# Reading a minibinder interface on a bacterial carrier domain

The starting design is a helical minibinder of 92 residues, set against a carrier domain-containing protein from bacteria.

Target sequence: MSADPTLVAGGNLGEVVRQIVADVLMVPVARVQPTTELVMELGAESIDFLDVVFRLEQALGKKIPLSRWGDFVKERLAGQDLASGITTDIVREFAEHEAAVP

Starting binder: SRVELVTRLKPIIRKFAKEGEAESEEEKELGKLLMKGNIDELVKAFLKYVKENYGIDDVSEEDVREILEFVKDDEFWGMFGAKLVRYLLENQ

A model of the two together, with the target as the first chain:
């Protein structure tokens, strides 16, 4: 068998993301759940999210265009408050838009 | 790698991004540039600082710029990043 064990059986992006987040924040993976408040409970900072993105690039083997991500969301905020302006709908729209990019 | 780069730079950046962590006048000036300066000035000052104080001169200016742009916009990325991670964890 010549299968490379580092080619993760990761048809599940969420598990890849969960492990990366746990590694970045130096917490057990069990602490990283969809309902976990990463900033409030685990002390996540903006640079921790950048660390997550770079590790995700490495795992996926492609560069992630952060400036395009920022521009997409900021266009839709139109000067609204960040807390109320970055809604679940905008995040879903972003993720669906990125998934459609070849 | 960019992972190695951010790992090396994160503690250094935290020294001037967090109030009260800066120890030198150079670090205090970096903090001011992060808050009020333009990105070009910040990148130039940061590259000089890490070379002189940590011996780091093997880094891509492009990657350093991207990191510092991210940190400069801390409030946005903190909010967006957390919500994006939650979305990715839920949508398997």
């Amino acid at each position: 068998m010549s299968a490379d064990p580092t080619l993760v059986a990761g048809g599940n992006l969420g598990e890849v993301v969960r492990q990366i987040v746990a590694d970045v924040l130096m917490v057990p993976v069990a602490r990283v759940q969809p309902t976990t408040e990463l900033v409030m409970e685990l002390g996540a900072e903006s640079i921790d999210f950048l660390d997550v993105v770079f590790r995700l690039e490495q795992a996926l083997g492609k560069k992630i265009p952060l400036s395009r991500w920022g521009d997409f969301v900021k266009e839709r905020l139109a000067g609204q408050d960040l807390a109320s302006g970055i809604t679940t709908d905008i995040v879903r729209e972003f993720a669906e838009h990125e998934a459609a990019v070849p | 790698s960019r992972v190695e780069l951010v790992t090396r730079l994160k503690p250094i950046i935290r020294k001037f991004a967090k109030e009260g962590e800066a120890e030198s006048e150079e670090e205090k000036e970096l903090g001011k540039l992060l808050m009020k300066g333009n990105i070009d000035e910040l990148v130039k000052a940061f590259l000089k600082y890490v070379k002189e104080n940590y011996g780091i001169d093997d880094v891509s200016e492009e990657d350093v710029r991207e990191i510092l742009e991210f940190v400069k916009d801390d409030e946005f990325w903190g909010m967006f990043g957390a919500k994006l991670v939650r979305y990715l964890l839920e949508n398997q």

The binder's helix 1 lies along the target's Ile47, Asp51 and Phe54, offering hydrophobic and basic side chains. Helix 4 covers the target's Leu50 and Leu66, while helix 5 reaches from the target's Ser46 to its Trp69, Val91 and Phe94. Every structure and binding verdict here is computed, and none is measured.

Each step makes replacements in the parent, the best design so far, which changes only when a variant outranks it.

## 1. Val6Ile

The binder's Val6, in helix 1, rests on the target's Asp51 and Phe54. Against the parent, Val6Ile ties on predicted affinity. Isoleucine also reaches the target's Ile47 and Leu50, so there is room for a larger hydrophobic group, but filling it brings no clear benefit here.

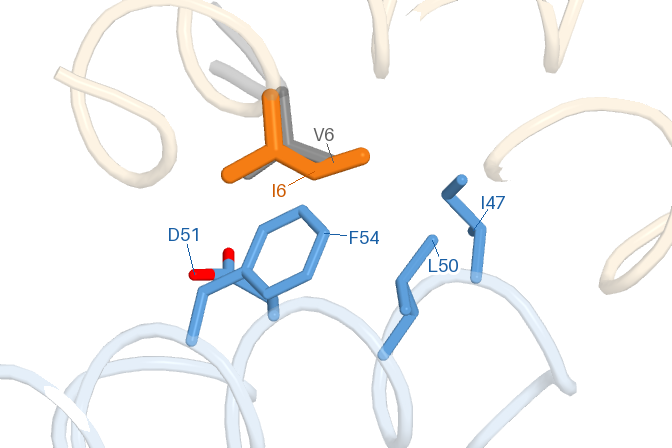
Val6Ile beside the target's Ile47, Leu50, Asp51 and Phe54, with the old side chain gray, the new one orange and target residues blue. Dashes in these pictures mark polar contacts in a single prediction; the discussion ignores those that don't recur across predictions.

## 2. Lys18Asn and Phe70Leu

The binder's loop residue Lys18 forms a salt bridge with the target's Glu45, and Phe70 in helix 4 lies against the target's Ser46, Phe49, Leu50 and Leu66. The computed verdict is neutral. Asn18 only grazes Glu45, and Leu70 keeps just Ser46 and Leu50. Neither the bridge nor the ring's full reach seems essential.

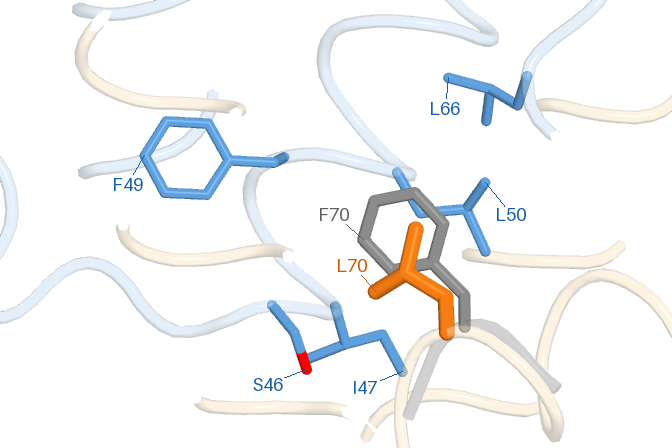
Phe70Leu near the target's Ser46, Phe49, Leu50 and Leu66.

## 3. Gly78Met and Arg86Glu

In the binder's helix 5, Gly78 skims the target's Val39, Ser46 and Phe49. Arg86 pairs with the target's Glu37 and hydrogen-bonds to the backbone of its Pro34. In the prediction, this mutant looks like a wash. Met78 settles on Val39 and Ser46, while Glu86 gives up both polar interactions. Either the changes offset each other or neither matters much.

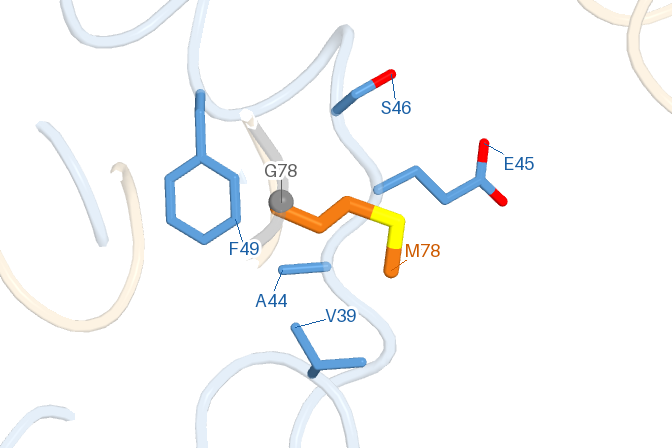
Gly78Met near the target's Val39, Ser46 and Phe49.

## 4. Arg14Ile and Arg86Tyr

The binder's Arg14, in helix 1, bridges to the target's Glu45 and Asp48, and Arg86 engages the target's Pro34 and Glu37. With both replacements, predicted binding appears diminished, and the parent stays. Ile14 finds no lasting partner, while Tyr86 contacts the target's Leu38 and bonds to the backbone there and at Thr36. Since step 3 tolerates losing Arg86, the missing charge at 14 is the likelier cause, though neither replacement is isolated.

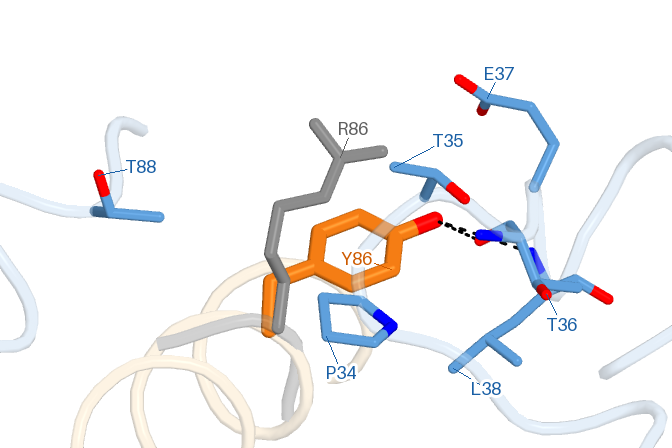
Arg86Tyr near the target's Pro34, Thr36, Glu37 and Leu38.

## 5. Asp74Glu

The binder's Asp74, at the start of helix 5, sits against the target's Ser46 and hydrogen-bonds to its side chain and backbone. Edited to Asp74Glu, the binder is expected to bind just as strongly. Glutamate preserves these interactions, so the site apparently accepts a longer arm on the same carboxylate.

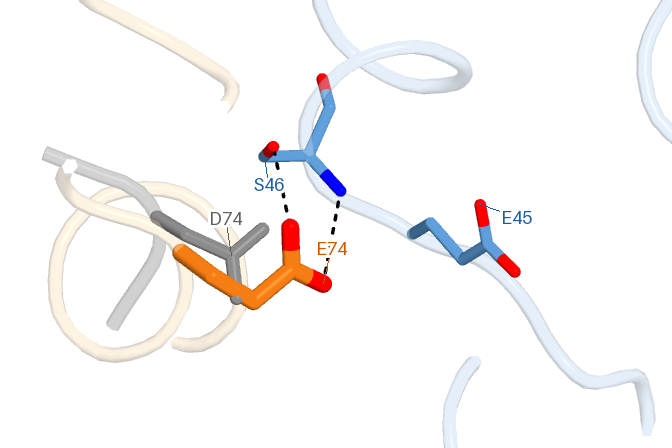
Asp74Glu beside the target's Glu45 and Ser46.

## 6. Val3Tyr and Glu62Tyr

The binder's Val3 touches the target's Phe54, Arg55 and Gln58, and Glu62 in helix 4 pairs with the target's Lys63. Carrying both tyrosines, the binder is predicted to attach with equal firmness. Tyr3 keeps valine's partners, and Tyr62 has no persistent contact. The lost bridge may be worth little, as is common for ion pairs exposed to water.

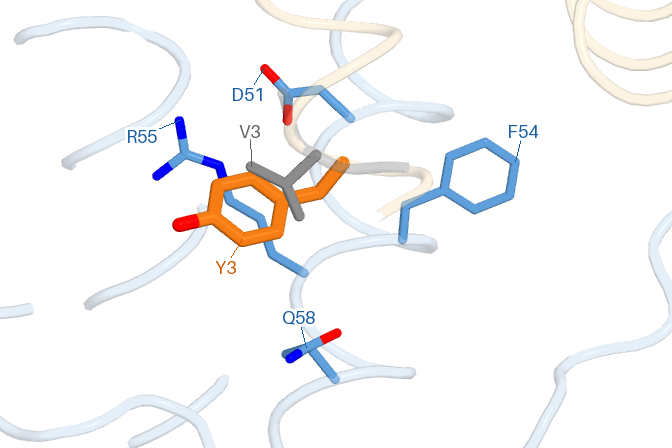
Val3Tyr near the target's Phe54, Arg55 and Gln58.

## 7. Gln92Asn

The binder's last residue, Gln92, leans on the target's Gly14. Gln92Asn ties with the parent on computed affinity. The shorter amide merely brushes the target's Leu13 and Gly14, suggesting that this chain end contributes little.

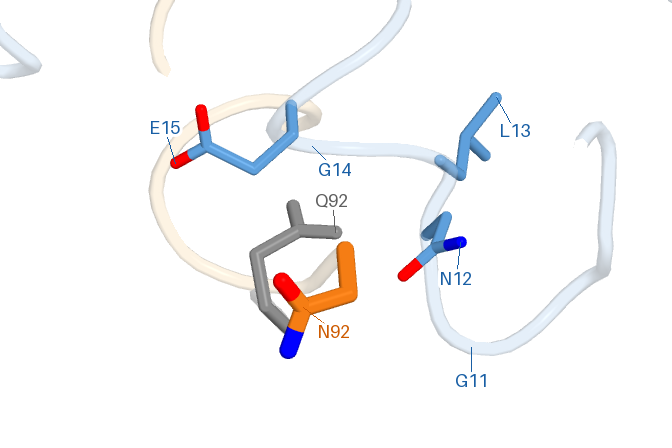
Gln92Asn near the target's Leu13 and Gly14.

## 8. Lys10Gly and Arg86Glu

The binder's Lys10, in helix 1, lies across the target's Ile47 and bridges to its Asp48 and Asp51. Arg86 engages the target's Pro34 and Glu37. The predicted verdict is a loss, so the variant is dropped. Gly10 hardly reaches Ile47, and Glu86 touches the target's Thr88. Arg86Glu was tolerated alongside Gly78Met, which points toward position 10. Glycine there removes both charge and packing, and may also loosen the helix.

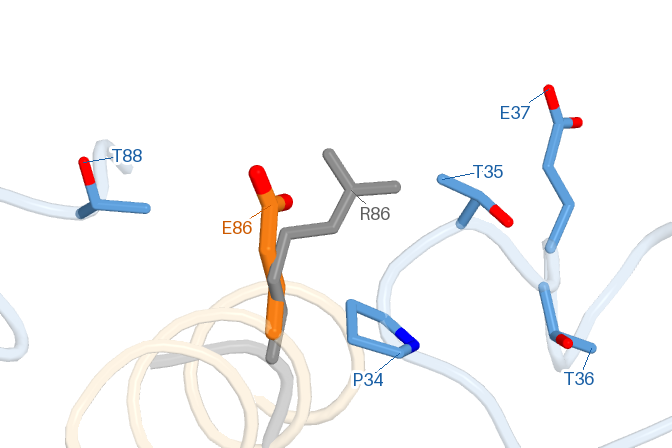
Arg86Glu near the target's Pro34, Glu37 and Thr88.

## 9. Arg86Asn

Here the binder's Arg86, with its bonds to the target's Pro34 and Glu37, is replaced alone. The modelled mutant looks no better and no worse. Asn86 rests on Pro34 and hydrogen-bonds to the target backbone there and at Thr36. The Glu37 salt bridge thus seems dispensable, which strengthens the suspicion that helix 1 explains steps 4 and 8.

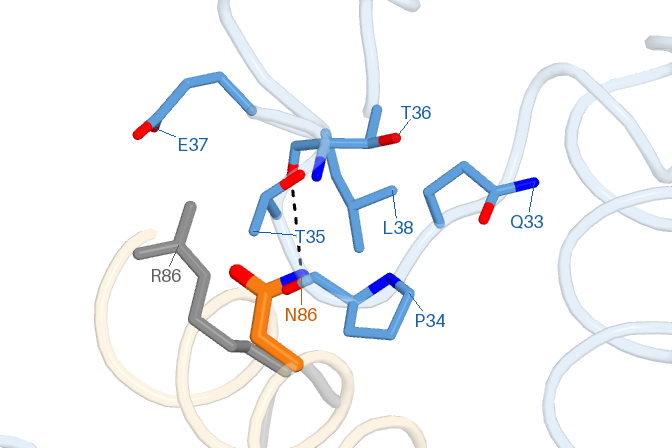
Arg86Asn near the target's Pro34, Thr36 and Glu37.

## 10. Lys10Tyr and Arg14Asn

Together, the binder's Lys10 and Arg14 pair with the target's Glu45, Asp48 and Asp51, and Lys10 also covers the target's Ile47. With both replaced, computed binding appears weaker, and the parent stands. Tyr10 contacts Ile47 and hydrogen-bonds to Asp48, but Asn14 scarcely meets the target. The binder shifts, and its Asp74 leaves the target's Ser46. Neutral polar groups seem a poor substitute for positive charge over this acidic patch.

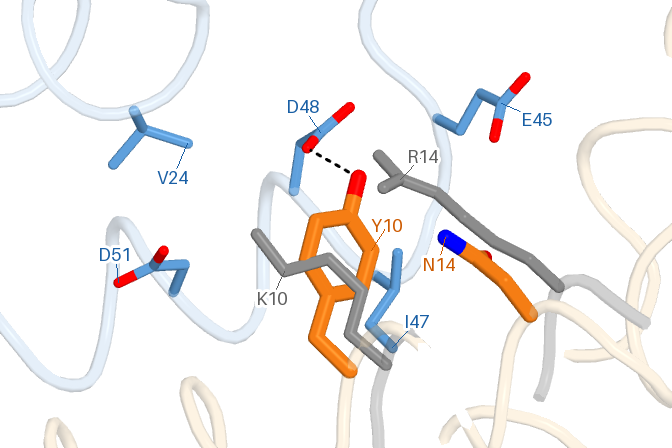
Lys10Tyr and Arg14Asn facing the target's Glu45, Ile47, Asp48 and Asp51.

## 11. Val6Ile and Tyr87Ile

The binder's Val6 meets the target's Asp51 and Phe54, while Tyr87 in helix 5 lies on the target's Val91, Arg92 and Ala95. So edited, the binder is expected to bind as strongly as before. Ile6 again adds the target's Ile47 and Leu50, and Ile87 touches the target's Thr88 and Val91. As Val6Ile alone ties, the ring at 87 appears optional.

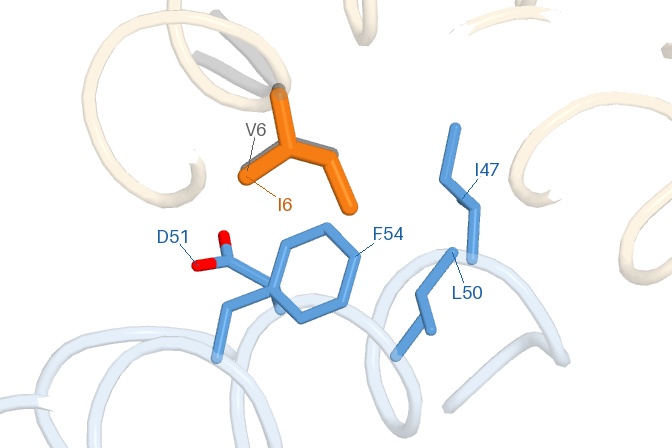
Val6Ile among the target's Ile47, Leu50, Asp51 and Phe54.

## 12. Gly78Gln and Tyr87Trp

The binder's Gly78 is only loosely near the target's Val39, Ser46 and Phe49, and Tyr87 covers the target's Val91, Arg92 and Ala95. Carrying both replacements, the binder should attach equally firmly by prediction. Gln78 reaches the target's Val39, Glu45 and Ser46, and Trp87 keeps tyrosine's partners. Extra bulk seems tolerated at both positions, without reward.

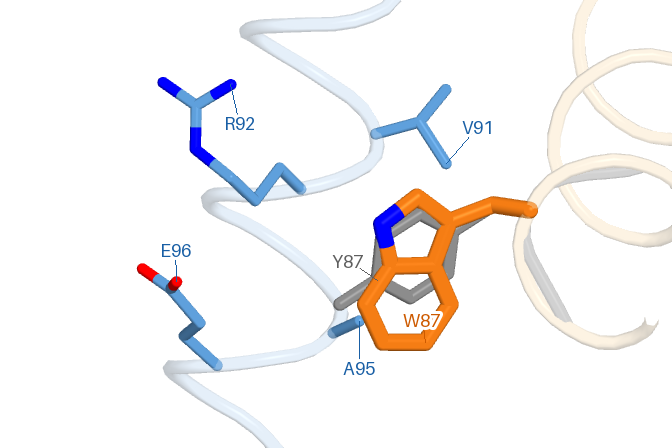
Tyr87Trp against the target's Val91, Arg92 and Ala95.

## 13. Glu90Gln

The binder's Glu90, late in helix 5, touches the target's Pro34. Against the parent, Glu90Gln draws level on predicted affinity. The similarly shaped glutamine keeps that contact, and the charge, which had no salt-bridge partner on the target, is apparently not missed.

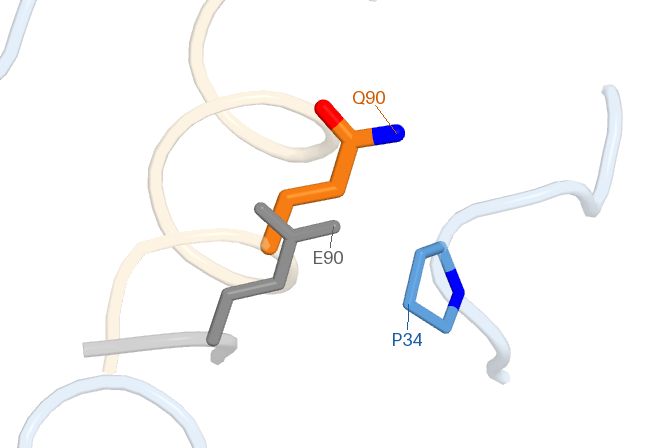
Glu90Gln beside the target's Pro34.

## 14. Met79Tyr and Lys83Leu

In helix 5, the binder's Met79 contacts the target's Leu82 and Ala83. Lys83 lies on the target's Ile86 and hydrogen-bonds to the target backbone at Ala83 and Ile86. The computed verdict is neutral. Tyr79 keeps only Leu82, while Leu83 meets the target's Ile86 and Thr87. Hydrophobic contact may be making up for the lost hydrogen bonds.

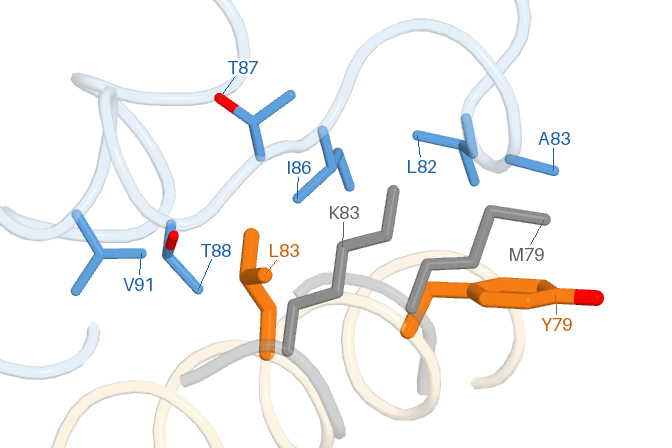
Met79Tyr and Lys83Leu near the target's Leu82, Ala83, Ile86 and Thr87.

## 15. Val6Ser and Gln92Asn

The binder's Val6 sits on the target's Asp51 and Phe54, and Gln92 on the target's Gly14. This mutant looks like a wash in the model. Ser6 retains only Phe54, and Asn92 moves onto the target's Leu13. With serine and isoleucine both tolerated, position 6 seems undemanding in this parent.

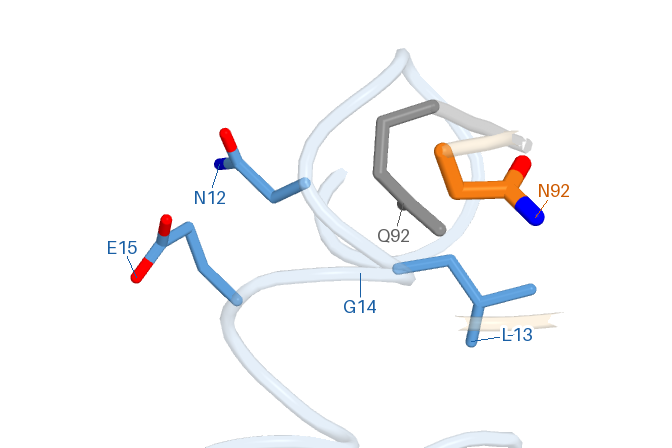
Gln92Asn near the target's Leu13 and Gly14.

## 16. Leu84Phe

The binder's Leu84, in helix 5, nestles against the target's Trp69 and Phe94. In the presence of Leu84Phe, predicted binding appears enhanced, and this variant becomes the parent. Phe84 keeps Trp69 but not Phe94, and the binder's Phe80 now meets Trp69 too. An aromatic ring may suit the tryptophan's flat face. However, the Phe80 contact also appears in ties and losses, so the contacts do not fully explain the gain.

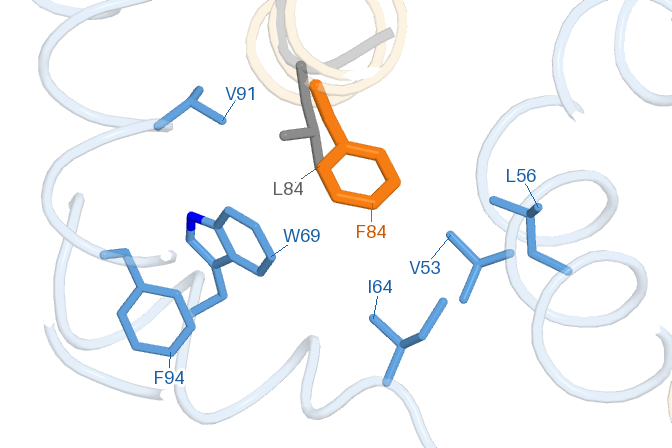
Leu84Phe near the target's Trp69, Val91 and Phe94.

## 17. Arg2Lys and Val71Ile

In the new parent, the binder's Arg2 lies on the target's Phe54 and pairs with its Glu57, while Val71 in helix 4 touches the target's Ile47. With these replacements, the binder is expected to bind less strongly, so neither is kept. Lys2 stays on Phe54 but loses the bridge and sits near the target's like-charged Lys63. Ile71 retains Ile47. Arginine's longer, broader head may reach Glu57 better, though crowding at 71 cannot be excluded.

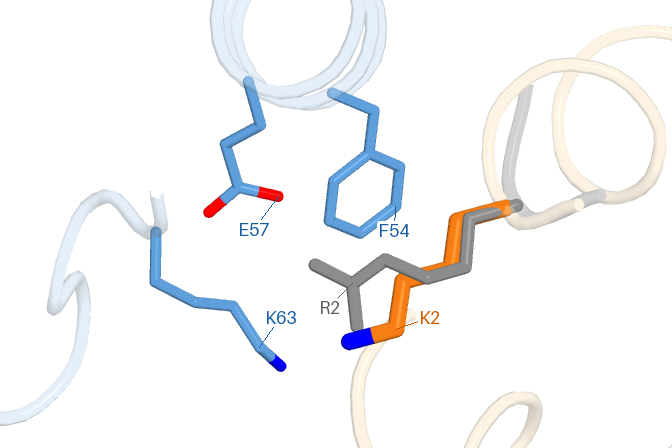
Arg2Lys near the target's Phe54, Glu57 and Lys63.

## 18. Val6Ile and Trp77Gln

The binder's Val6 rests on the target's Asp51 and Phe54, and Trp77 in helix 5 on the target's Gly70. Carrying both replacements, the binder is predicted to attach more firmly, and it becomes the parent. Ile6 adds the target's Ile47 and Leu50, while Gln77 has no stable contact. The pose changes: the binder's Arg2 gains a hydrogen bond to the backbone of the target's Ile64, and Asp74 loses its bonds to the target's Ser46. Val6Ile tied in the earlier parent, so removing the bulky tryptophan may permit a better seating, but Trp77Gln is never tested alone.

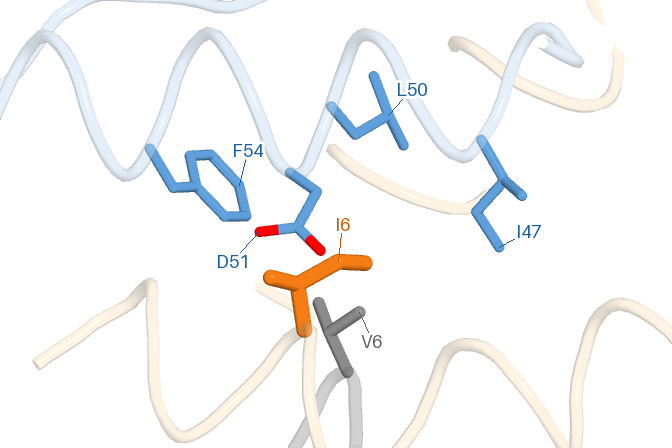
Val6Ile against the target's Ile47, Leu50, Asp51 and Phe54.

## The resulting design

The best design carries Val6Ile, Trp77Gln and Leu84Phe. Its predicted binding is far better than the start's, and its interface is modelled with confidence.

Final binder: SRVELITRLKPIIRKFAKEGEAESEEEKELGKLLMKGNIDELVKAFLKYVKENYGIDDVSEEDVREILEFVKDDEFQGMFGAKFVRYLLENQ

Helix 1 keeps its hold, but helix 5 sits differently. The binder's Phe80 now lies on the target's Glu45, Ser46 and Ile47, and the far end of the helix leaves the interface. Even Phe84 has no steady target contact, so its role in this pose is unclear.

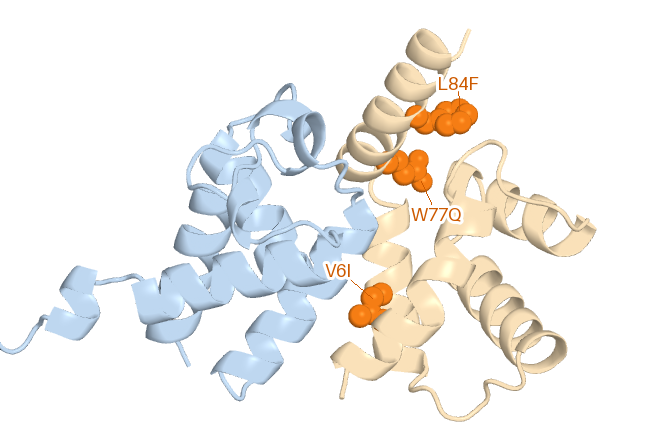
The final complex, with the target pale blue, the binder pale orange and side chains that differ from the start as orange spheres.

## What this target wants

The predictions favor positive charge at binder positions 10 and 14, facing the target's Glu45, Asp48 and Asp51, and probably arginine at 2, facing its Glu57. Every variant that disturbs one of these ranks lower, though each carries a second replacement.

In the best model, the binder's Val3, Ile6, Ile13, Ile67 and Phe70 cover the largely hydrophobic strip around the target's Ile47, Leu50 and Phe54. The binder's Phe76, Met79 and Phe80 extend that nonpolar packing along helix 5. The predictions also favor phenylalanine at 84, and glutamine at 77 together with isoleucine at 6, possibly through how the binder seats.

Avoid stripping the basic residues from helix 1, and do not assume that more contact means tighter predicted binding. Extra bulk at binder positions 3, 78 and 87, or adjustments at 86, 90 and 92, bring no computed gain in the variants tried.